Designing a minibinder for glutathione-dependent peroxiredoxin

The target is glutathione-dependent peroxiredoxin.

Target sequence: MLDRQIPDVTLKTRVRDDSLGGDNPFAWQDFKVRDAFAGKTVVLFSLPGAFTPTCSNEQCPAFERYYDDLRAAGADEVYCIAVNDAFVMYQWGKNLGLSNIKLLPDGSGAFTRLMGMLINKDHLGFGMRSWRYAAIIKDNHVAAWFEEPGINDAGTDEDPYGETSPENVLAALRQP

Starting binder sequence: MKEGLTPEEKEVAKALIEYFEERTEEAYEKFMKKAKELLKKLGIYEEFNGSNRAIILYFEELAQ

Here is the predicted structure of the unmutated complex.
């Protein structure tokens, strides 16, 4: 496997800070991906977008259910990244009732493009989005890679989900 | 890297490896430029239908 360092990208997140008061107690916060992942074993999964059916009904909830097992197997953090802005990602996480999975807004698509996973989904009116993948990342280097079959820019996918399941990631984490 | 690659294929494969290791905009653009130039020279660029992902996969196979 080729050595695959993750991109040195800063994501623009919004975080709740109740000390700000008022009707909008949120502040912008830079998330420097490599700094956040340094020295850690991180599980990262990506999907076509917040609020879409497979993402909302299957993949993200499954990672939430497997969170404790993933932690026990050595994951320090579990992140979901998507090409959506921070406002969308916040509302999506709230809608799903996530307690453990952390959502990363790649609204510009820069992280996803530099991972080589940015694809055209104009056939759905989505614009540029992520193909579905998962990875185990150790100290900013990809240690295991999971990708749904049939990646294309032709709009002929059926939004596959299987290879990027938490079961497959967990099995890989448990291998020496 | 596959055995039997031409010097030009090796150059593009090396640029891909650099892109994977560095993951910077500069390394990505350098690889992509070299990849597209080679595919056009070989007369197969249009077969990729404008898909940068397909181009990456093609050269990733060569670089393994």
């Amino acid at each position: 496997m080729l050595d695959r360092q993750i991109p040195d990208v800063t994501l623009k997140t919004r975080v709740r800070d109740d000390s700000l008061g008022g009707d909008n107690p949120f502040a912008w916060q830079d998330f420097k991906v490599r700094d956040a992942f340094a020295g850690k074993t991180v599980v990262l999964f990506s999907l076509p977008g917040a609020f879409t059916p497979t993402c909302s009904n299957e993949q993200c909830p499954a990672f939430e259910r497997y969170y404790d097992d993933l932690r026990a197997a050595g994951a320090d953090e579990v992140y979901c990244i998507a090409v959506n802005d921070a406002f969308v990602m916040y509302q999506w996480g709230k809608n799903l009732g996530l307690s453990n999975i952390k959502l990363l807004p790649d609204g510009s698509g820069a992280f996803t493009r530099l991972m080589g996973m940015l694809i055209n989904k104009d056939h759905l009116g989505f614009g540029m989005r992520s193909w579905r993948y998962a990875a185990i990342i150790k100290d900013n280097h990809v240690a295991a890679w999971f990708e749904e079959p049939g990646i294309n820019d032709a709009g002929t996918d059926e939004d596959p989900y299987g290879e990027t399941s938490p079961e497959n990631v967990l099995a890989a984490l448990r291998q020496p | 890297m596959k055995e039997g690659l031409t010097p030009e294929e090796k150059e593009v494969a090396k640029a891909l490896i650099e892109y994977f290791e560095e993951r910077t905009e500069e390394a990505y653009e350098k690889f992509m430029k070299k990849a597209k130039e080679l595919l056009k020279k070989l007369g197969i660029y249009e077969e990729f239908n404008g898909s940068n992902r397909a181009i990456i996969l093609y050269f990733e196979e060569l670089a393994q």

All structures and effects on binding described here come from computational prediction, and none has been measured.

The first candidate carries E21M, in helix 1 of the binder. The original glutamate sits near the like-charged D3 of the target, and its backbone hydrogen-bonds to target Q5. Against the starting design, our initial reference, E21M likely loses on binding. The mutant has no reliable predicted placement on the target, so we cannot see why removing an apparent repulsion fails to help.

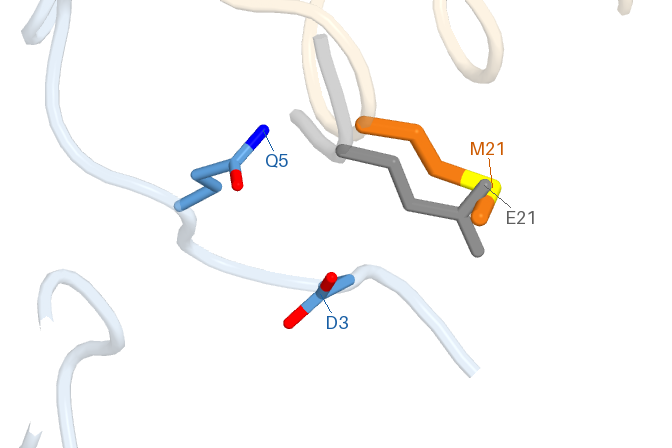
E21M near target D3 and Q5, with the old side chain in gray, the new one in orange and target residues in blue. Throughout, dashed lines are the polar contacts of just the one model drawn; a bond that most other predictions lack is treated as absent in the text.

Next is E60K, a charge reversal in helix 4, where the glutamate only grazes target L2 and R4. Going by the prediction, it would seem that E60K leaves affinity for the target lower. The binding arrangement is again uncertain. A lysine might be repelled by target R4, but that is conjecture.

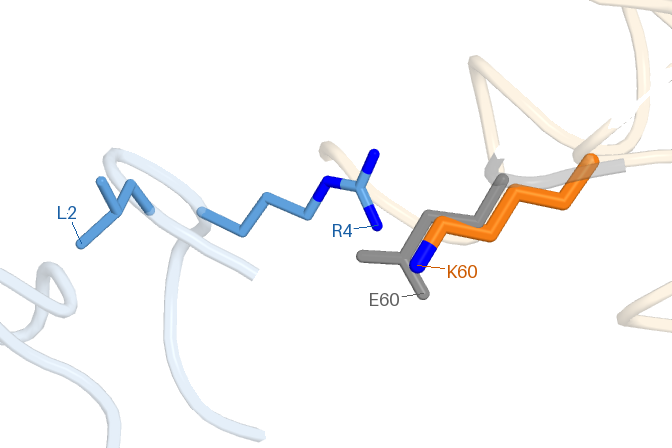
E60K with target L2 and R4.

S51E changes a loop serine that rests against target D153 and hydrogen-bonds to it. The model says this mutation weakens the interface. It offers no trustworthy pose, though replacing a hydroxyl with a negative charge beside an aspartate is a plausible cause. The starting design remains the reference.

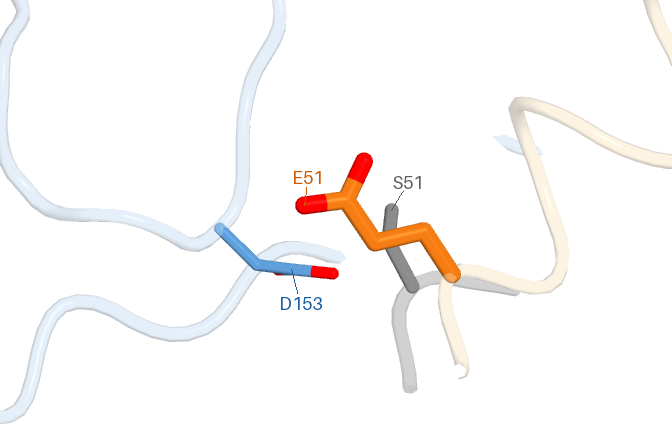
S51E with target D153.

L57K replaces a helix 4 leucine that makes only glancing contact with target I151. Against the reference, L57K likely wins on binding, and by a wide margin. The lysine forms a salt bridge with target E147. Its long, flexible side chain apparently turns a nearly idle position into a useful charge pair. This candidate becomes the reference.

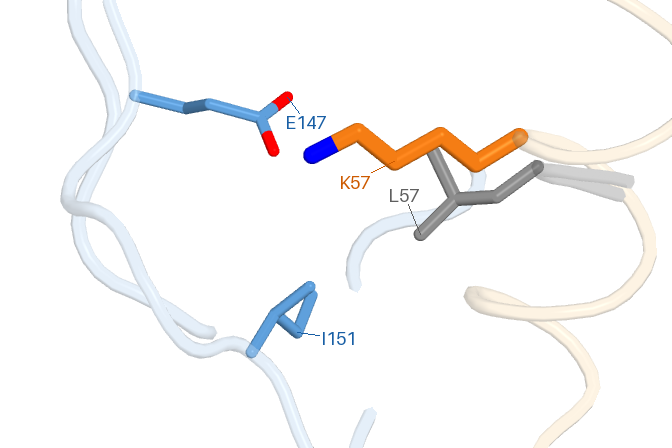
L57K with target E147 and I151.

Back in helix 1, L16A shortens a leucine that just brushes target L2. The modelling suggests that L16A leaves affinity lower. Alanine makes no lasting contact, and nearby contacts shift: binder F20 loses its packing on target L2, and binder F20 and R23 lose hydrogen bonds to target Q5, although R23 gains a backbone bond to target D8. The leucine may help hold its neighbors in place.

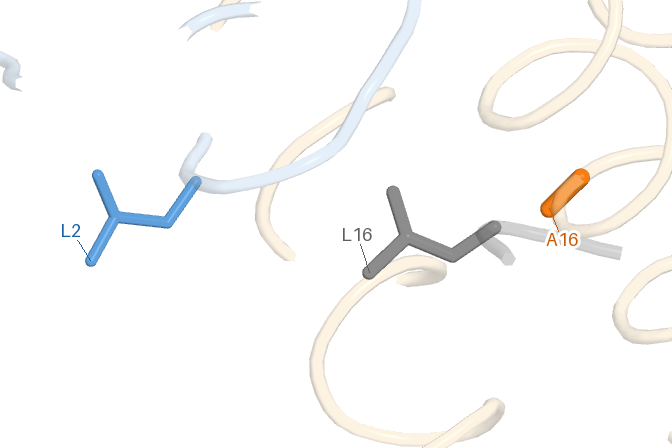
L16A with target L2.

I17R alters the adjacent isoleucine, which also lies at the fringe of target L2. The model says I17R weakens the interface. The arginine does pack against that leucine, so added contact is no guarantee of improvement. Placing a charge beside a hydrophobic side chain may cost more than the packing returns.

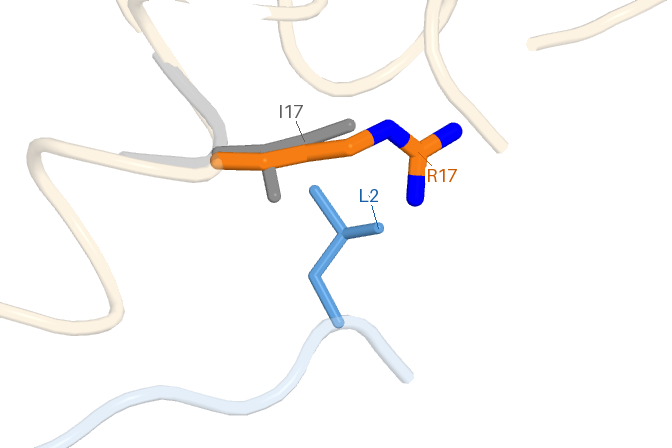
I17R with target L2.

R23G removes the side chain from the loop after helix 1. The arginine packs against target Q5, I6, P7 and M115, hydrogen-bonds to the backbones of Q5 and L114, and sits near the like-charged R4. Against the reference, R23G likely wins on binding. Glycine makes a backbone-to-backbone hydrogen bond with target D8. Elsewhere, binder Y19 gains a hydrogen bond to target R4, the binder E21 backbone bonds to target R34, and binder R53 packs on target W145, while binder E60 loses a salt bridge to R4. Less crowding, less repulsion and a more flexible backbone could all help the loop settle. The reference now carries L57K and R23G.

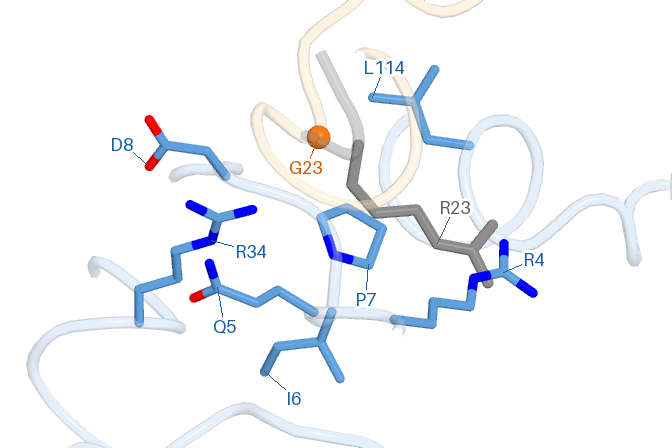
R23G with target R4, Q5, I6, P7, D8, R34 and L114.

F20Q puts a polar residue in place of a helix 1 phenylalanine that packs on target L2 and R4 and pairs its backbone with that of Q5. It would seem that F20Q leaves predicted affinity lower. Glutamine keeps the R4 contact and the backbone bond but lets go of L2. Among other shifts, binder Y19 trades its packing on target L114 for R4, and binder R53 and E60 reach target M1. The aromatic ring probably fits this patch better than an amide does.

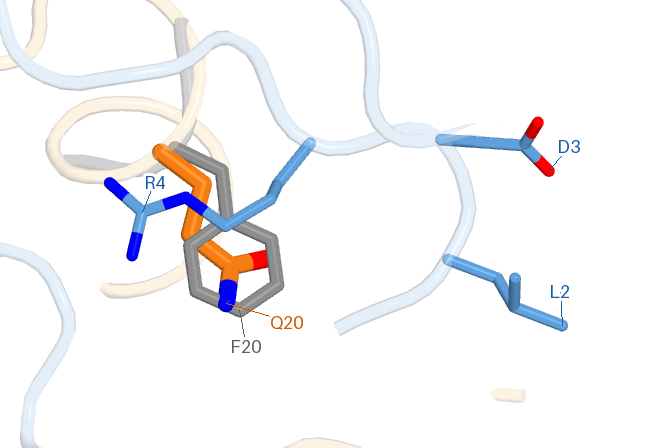
F20Q with target L2, D3 and R4.

R53Q neutralizes a helix 4 arginine that forms a salt bridge with target E147, packs on M117, W145 and I151, and lies close to the positive R4. The model says R53Q strengthens the interface. Glutamine packs on target I119 and I151 and hydrogen-bonds to D153, and binder S51 regains its contacts with D153. Binder Y19, E21 and E60 give up contacts with target R4, R34 and L2 respectively, and E21 is again near target D3. With binder K57 already pairing with target E147, the arginine's charge may be dispensable, and removing it would ease repulsion from R4. R53Q joins the reference.

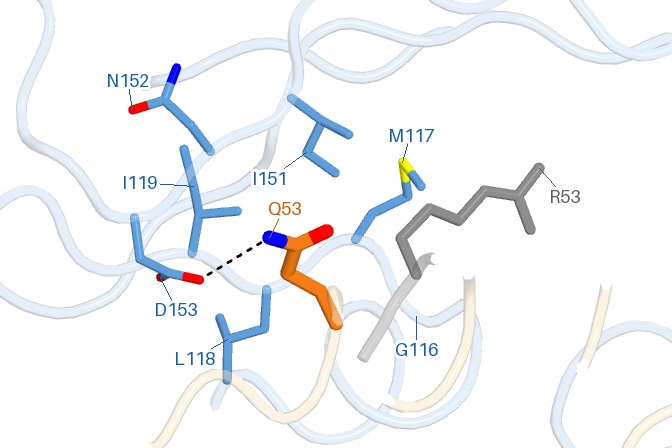
R53Q with target G116, M117, L118, I119, I151, N152 and D153.

I17V trims the helix 1 isoleucine at the edge of target L2. Against the reference, I17V likely ties on binding. Valine has no persistent target contact, which suggests that the light touch on L2 contributes little and that a smaller hydrophobic residue will do. The reference keeps isoleucine.

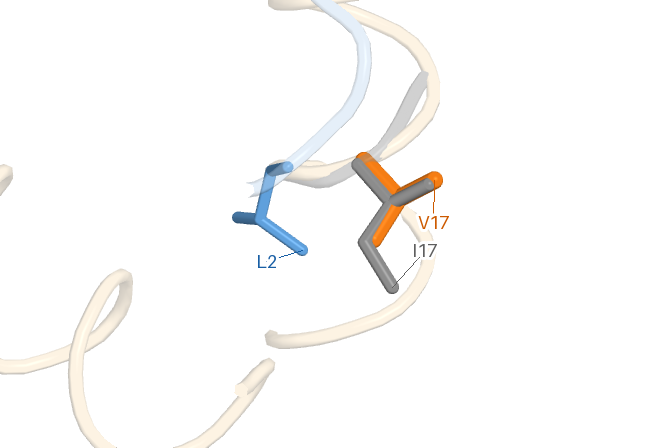
I17V with target L2.

K57F puts an aromatic ring in place of the lysine that pairs with target E147. By the prediction, K57F leaves affinity much lower. Phenylalanine finds no stable partner. Binder L16, F20 and E21 pick up contacts, but binder Y19 loses its packing on target L114 and binder S51 its hydrogen bond to target D153. Since leucine and phenylalanine both fare far worse than lysine here, the salt bridge is probably what matters.

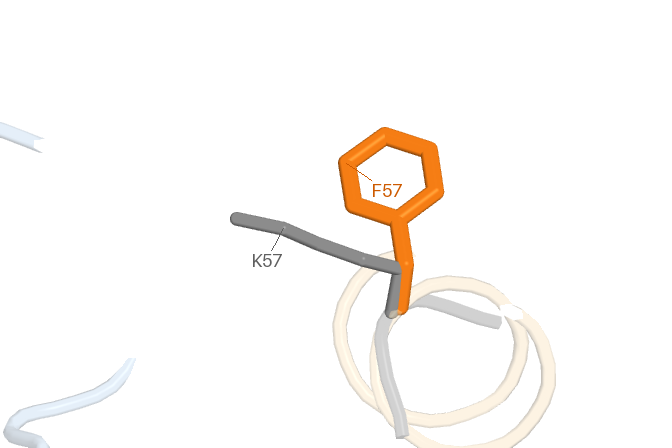
K57F, shown with the old binder laid onto the new pose and no target residue close enough to draw.

F20A removes the ring that lies against target L2 and R4, at the position whose backbone bonds to target Q5. The model says F20A greatly weakens the interface. Alanine keeps the same partners, and binder L16 now packs on target L2, so the contacts alone do not explain the loss. Presumably a methyl group buries much less surface than the ring, with the larger glutamine falling in between.

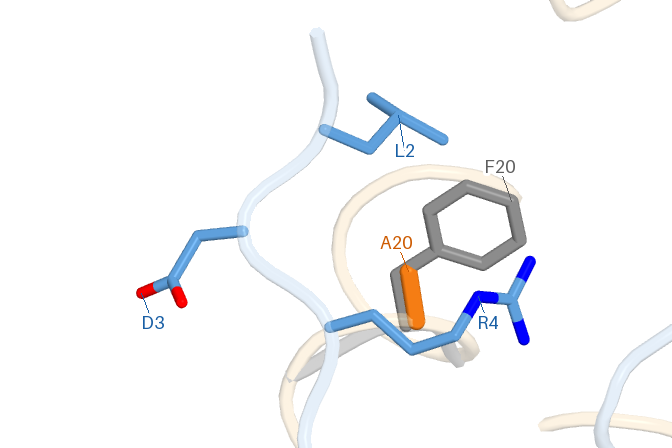
F20A with target L2, D3 and R4.

G23H puts a side chain back on the loop glycine, whose backbone bonds to target D8. Against the reference, G23H likely loses on binding. Histidine preserves that bond, packs on target R4 through P7 as well as L114 and M115, and hydrogen-bonds to the backbones of Q5 and L114. Like arginine, it touches more than glycine yet fares worse. Because histidine is mostly neutral, bulk or backbone strain is a better shared explanation than charge.

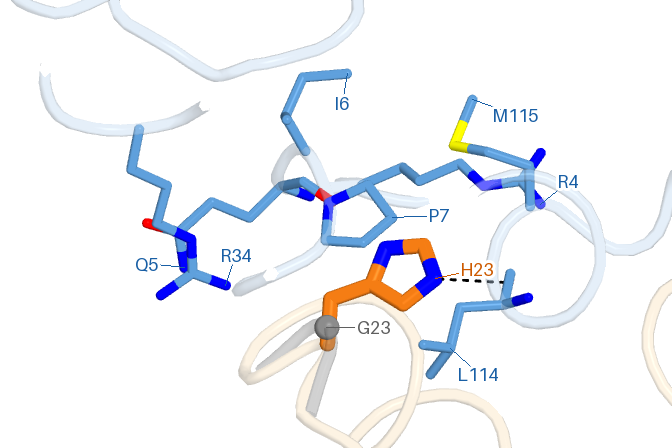
G23H with target R4, Q5, I6, P7, R34, L114 and M115.

L16G strips the side chain from the helix 1 leucine that skims target L2. It would seem that L16G leaves computed affinity lower. Glycine makes no steady contact, and binder E21 moves away from target D3. As alanine also loses here despite favoring helices, the leucine's bulk probably supports the binder's own structure.

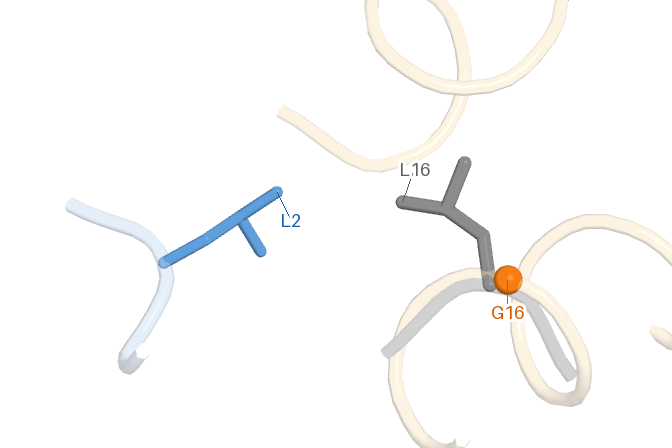
L16G with target L2.

A63F enlarges an alanine near the end of helix 4 that has only marginal contact with target L2. The model says A63F weakens the interface. The ring finds no consistent partner on the target, although binder L16 now packs on L2. These contacts offer no clear explanation.

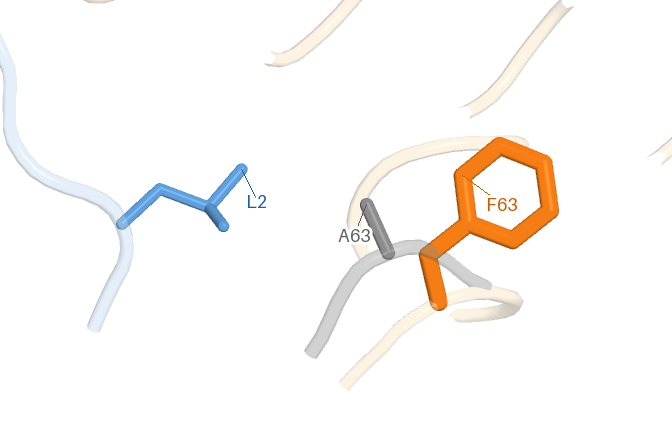
A63F with target L2.

E25L replaces the helix 2 glutamate that forms a salt bridge with target R113. Against the reference, E25L likely loses on binding, and heavily. Leucine only grazes target R113 and L114. Hydrogen bonds from binder E21 to target Q5 and from binder S51 to target D153 disappear, and new contacts with target R4, R34 and M117 evidently do not compensate. The charge pair appears to anchor the binder.

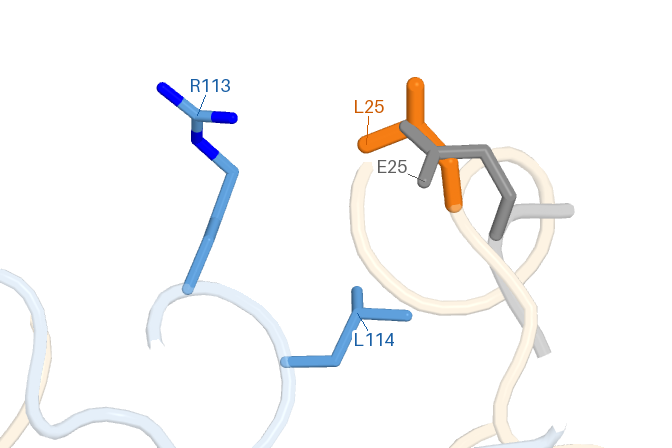
E25L with target R113 and L114.

E21M is now tried on the current reference, where the glutamate still lies near target D3 and bonds through its backbone to target Q5. This time it would seem that E21M leaves predicted affinity about where it was. Methionine keeps the backbone bond and packs on target D3, R4 and Q5, while binder A63 packs on target L2. Perhaps a better-anchored binder tolerates a change that the starting design cannot. The reference keeps glutamate.

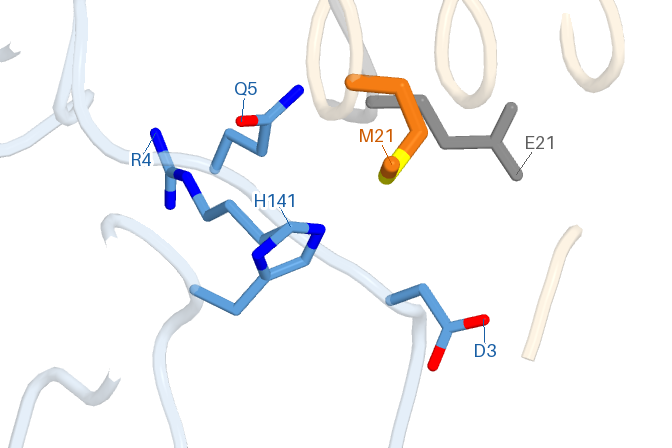
E21M with target D3, R4, Q5 and H141.

The best design overall carries R23G, R53Q and L57K. It is predicted to bind far better than the starting design, with a confidently modelled interface.

Final binder sequence: MKEGLTPEEKEVAKALIEYFEEGTEEAYEKFMKKAKELLKKLGIYEEFNGSNQAIIKYFEELAQ

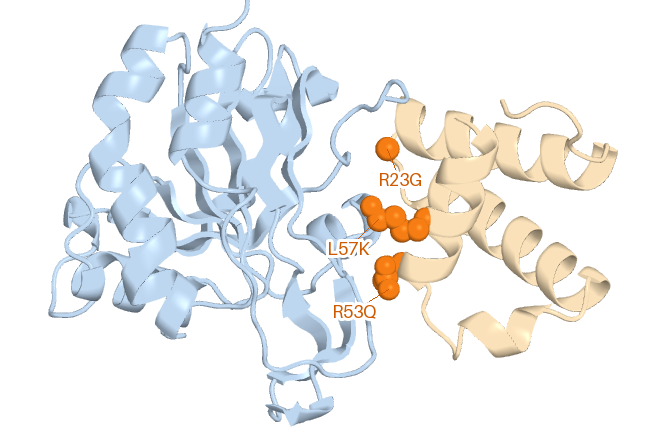
The final complex, with the target in pale blue, the binder in pale orange and side chains that differ from the start as orange spheres.

For this target, the predictions favor complementary charges at binder E25 and K57, facing target R113 and E147, and a large hydrophobic ring at binder F20, against target L2 and R4. They favor glycine at binder position 23, whose backbone bonds to target D8, and neutral polar side chains at binder S51 and Q53, beside target D153. Binder Y19 and Y28 pack around target L114, and the backbone of binder E22 bonds to target R34, though these positions are never varied. Binder position 16 prefers leucine to smaller residues, position 17 accepts isoleucine or valine, and position 21 tolerates methionine only in the improved design.

The predictions argue against hydrophobic replacements for either salt bridge, shrinking binder F20, and adding bulk at binder positions 23 or 63. They also disfavor a negative charge at binder position 51 and positive charges at positions 17, 53 and 60. Well-matched contacts appear to count for more here than additional ones.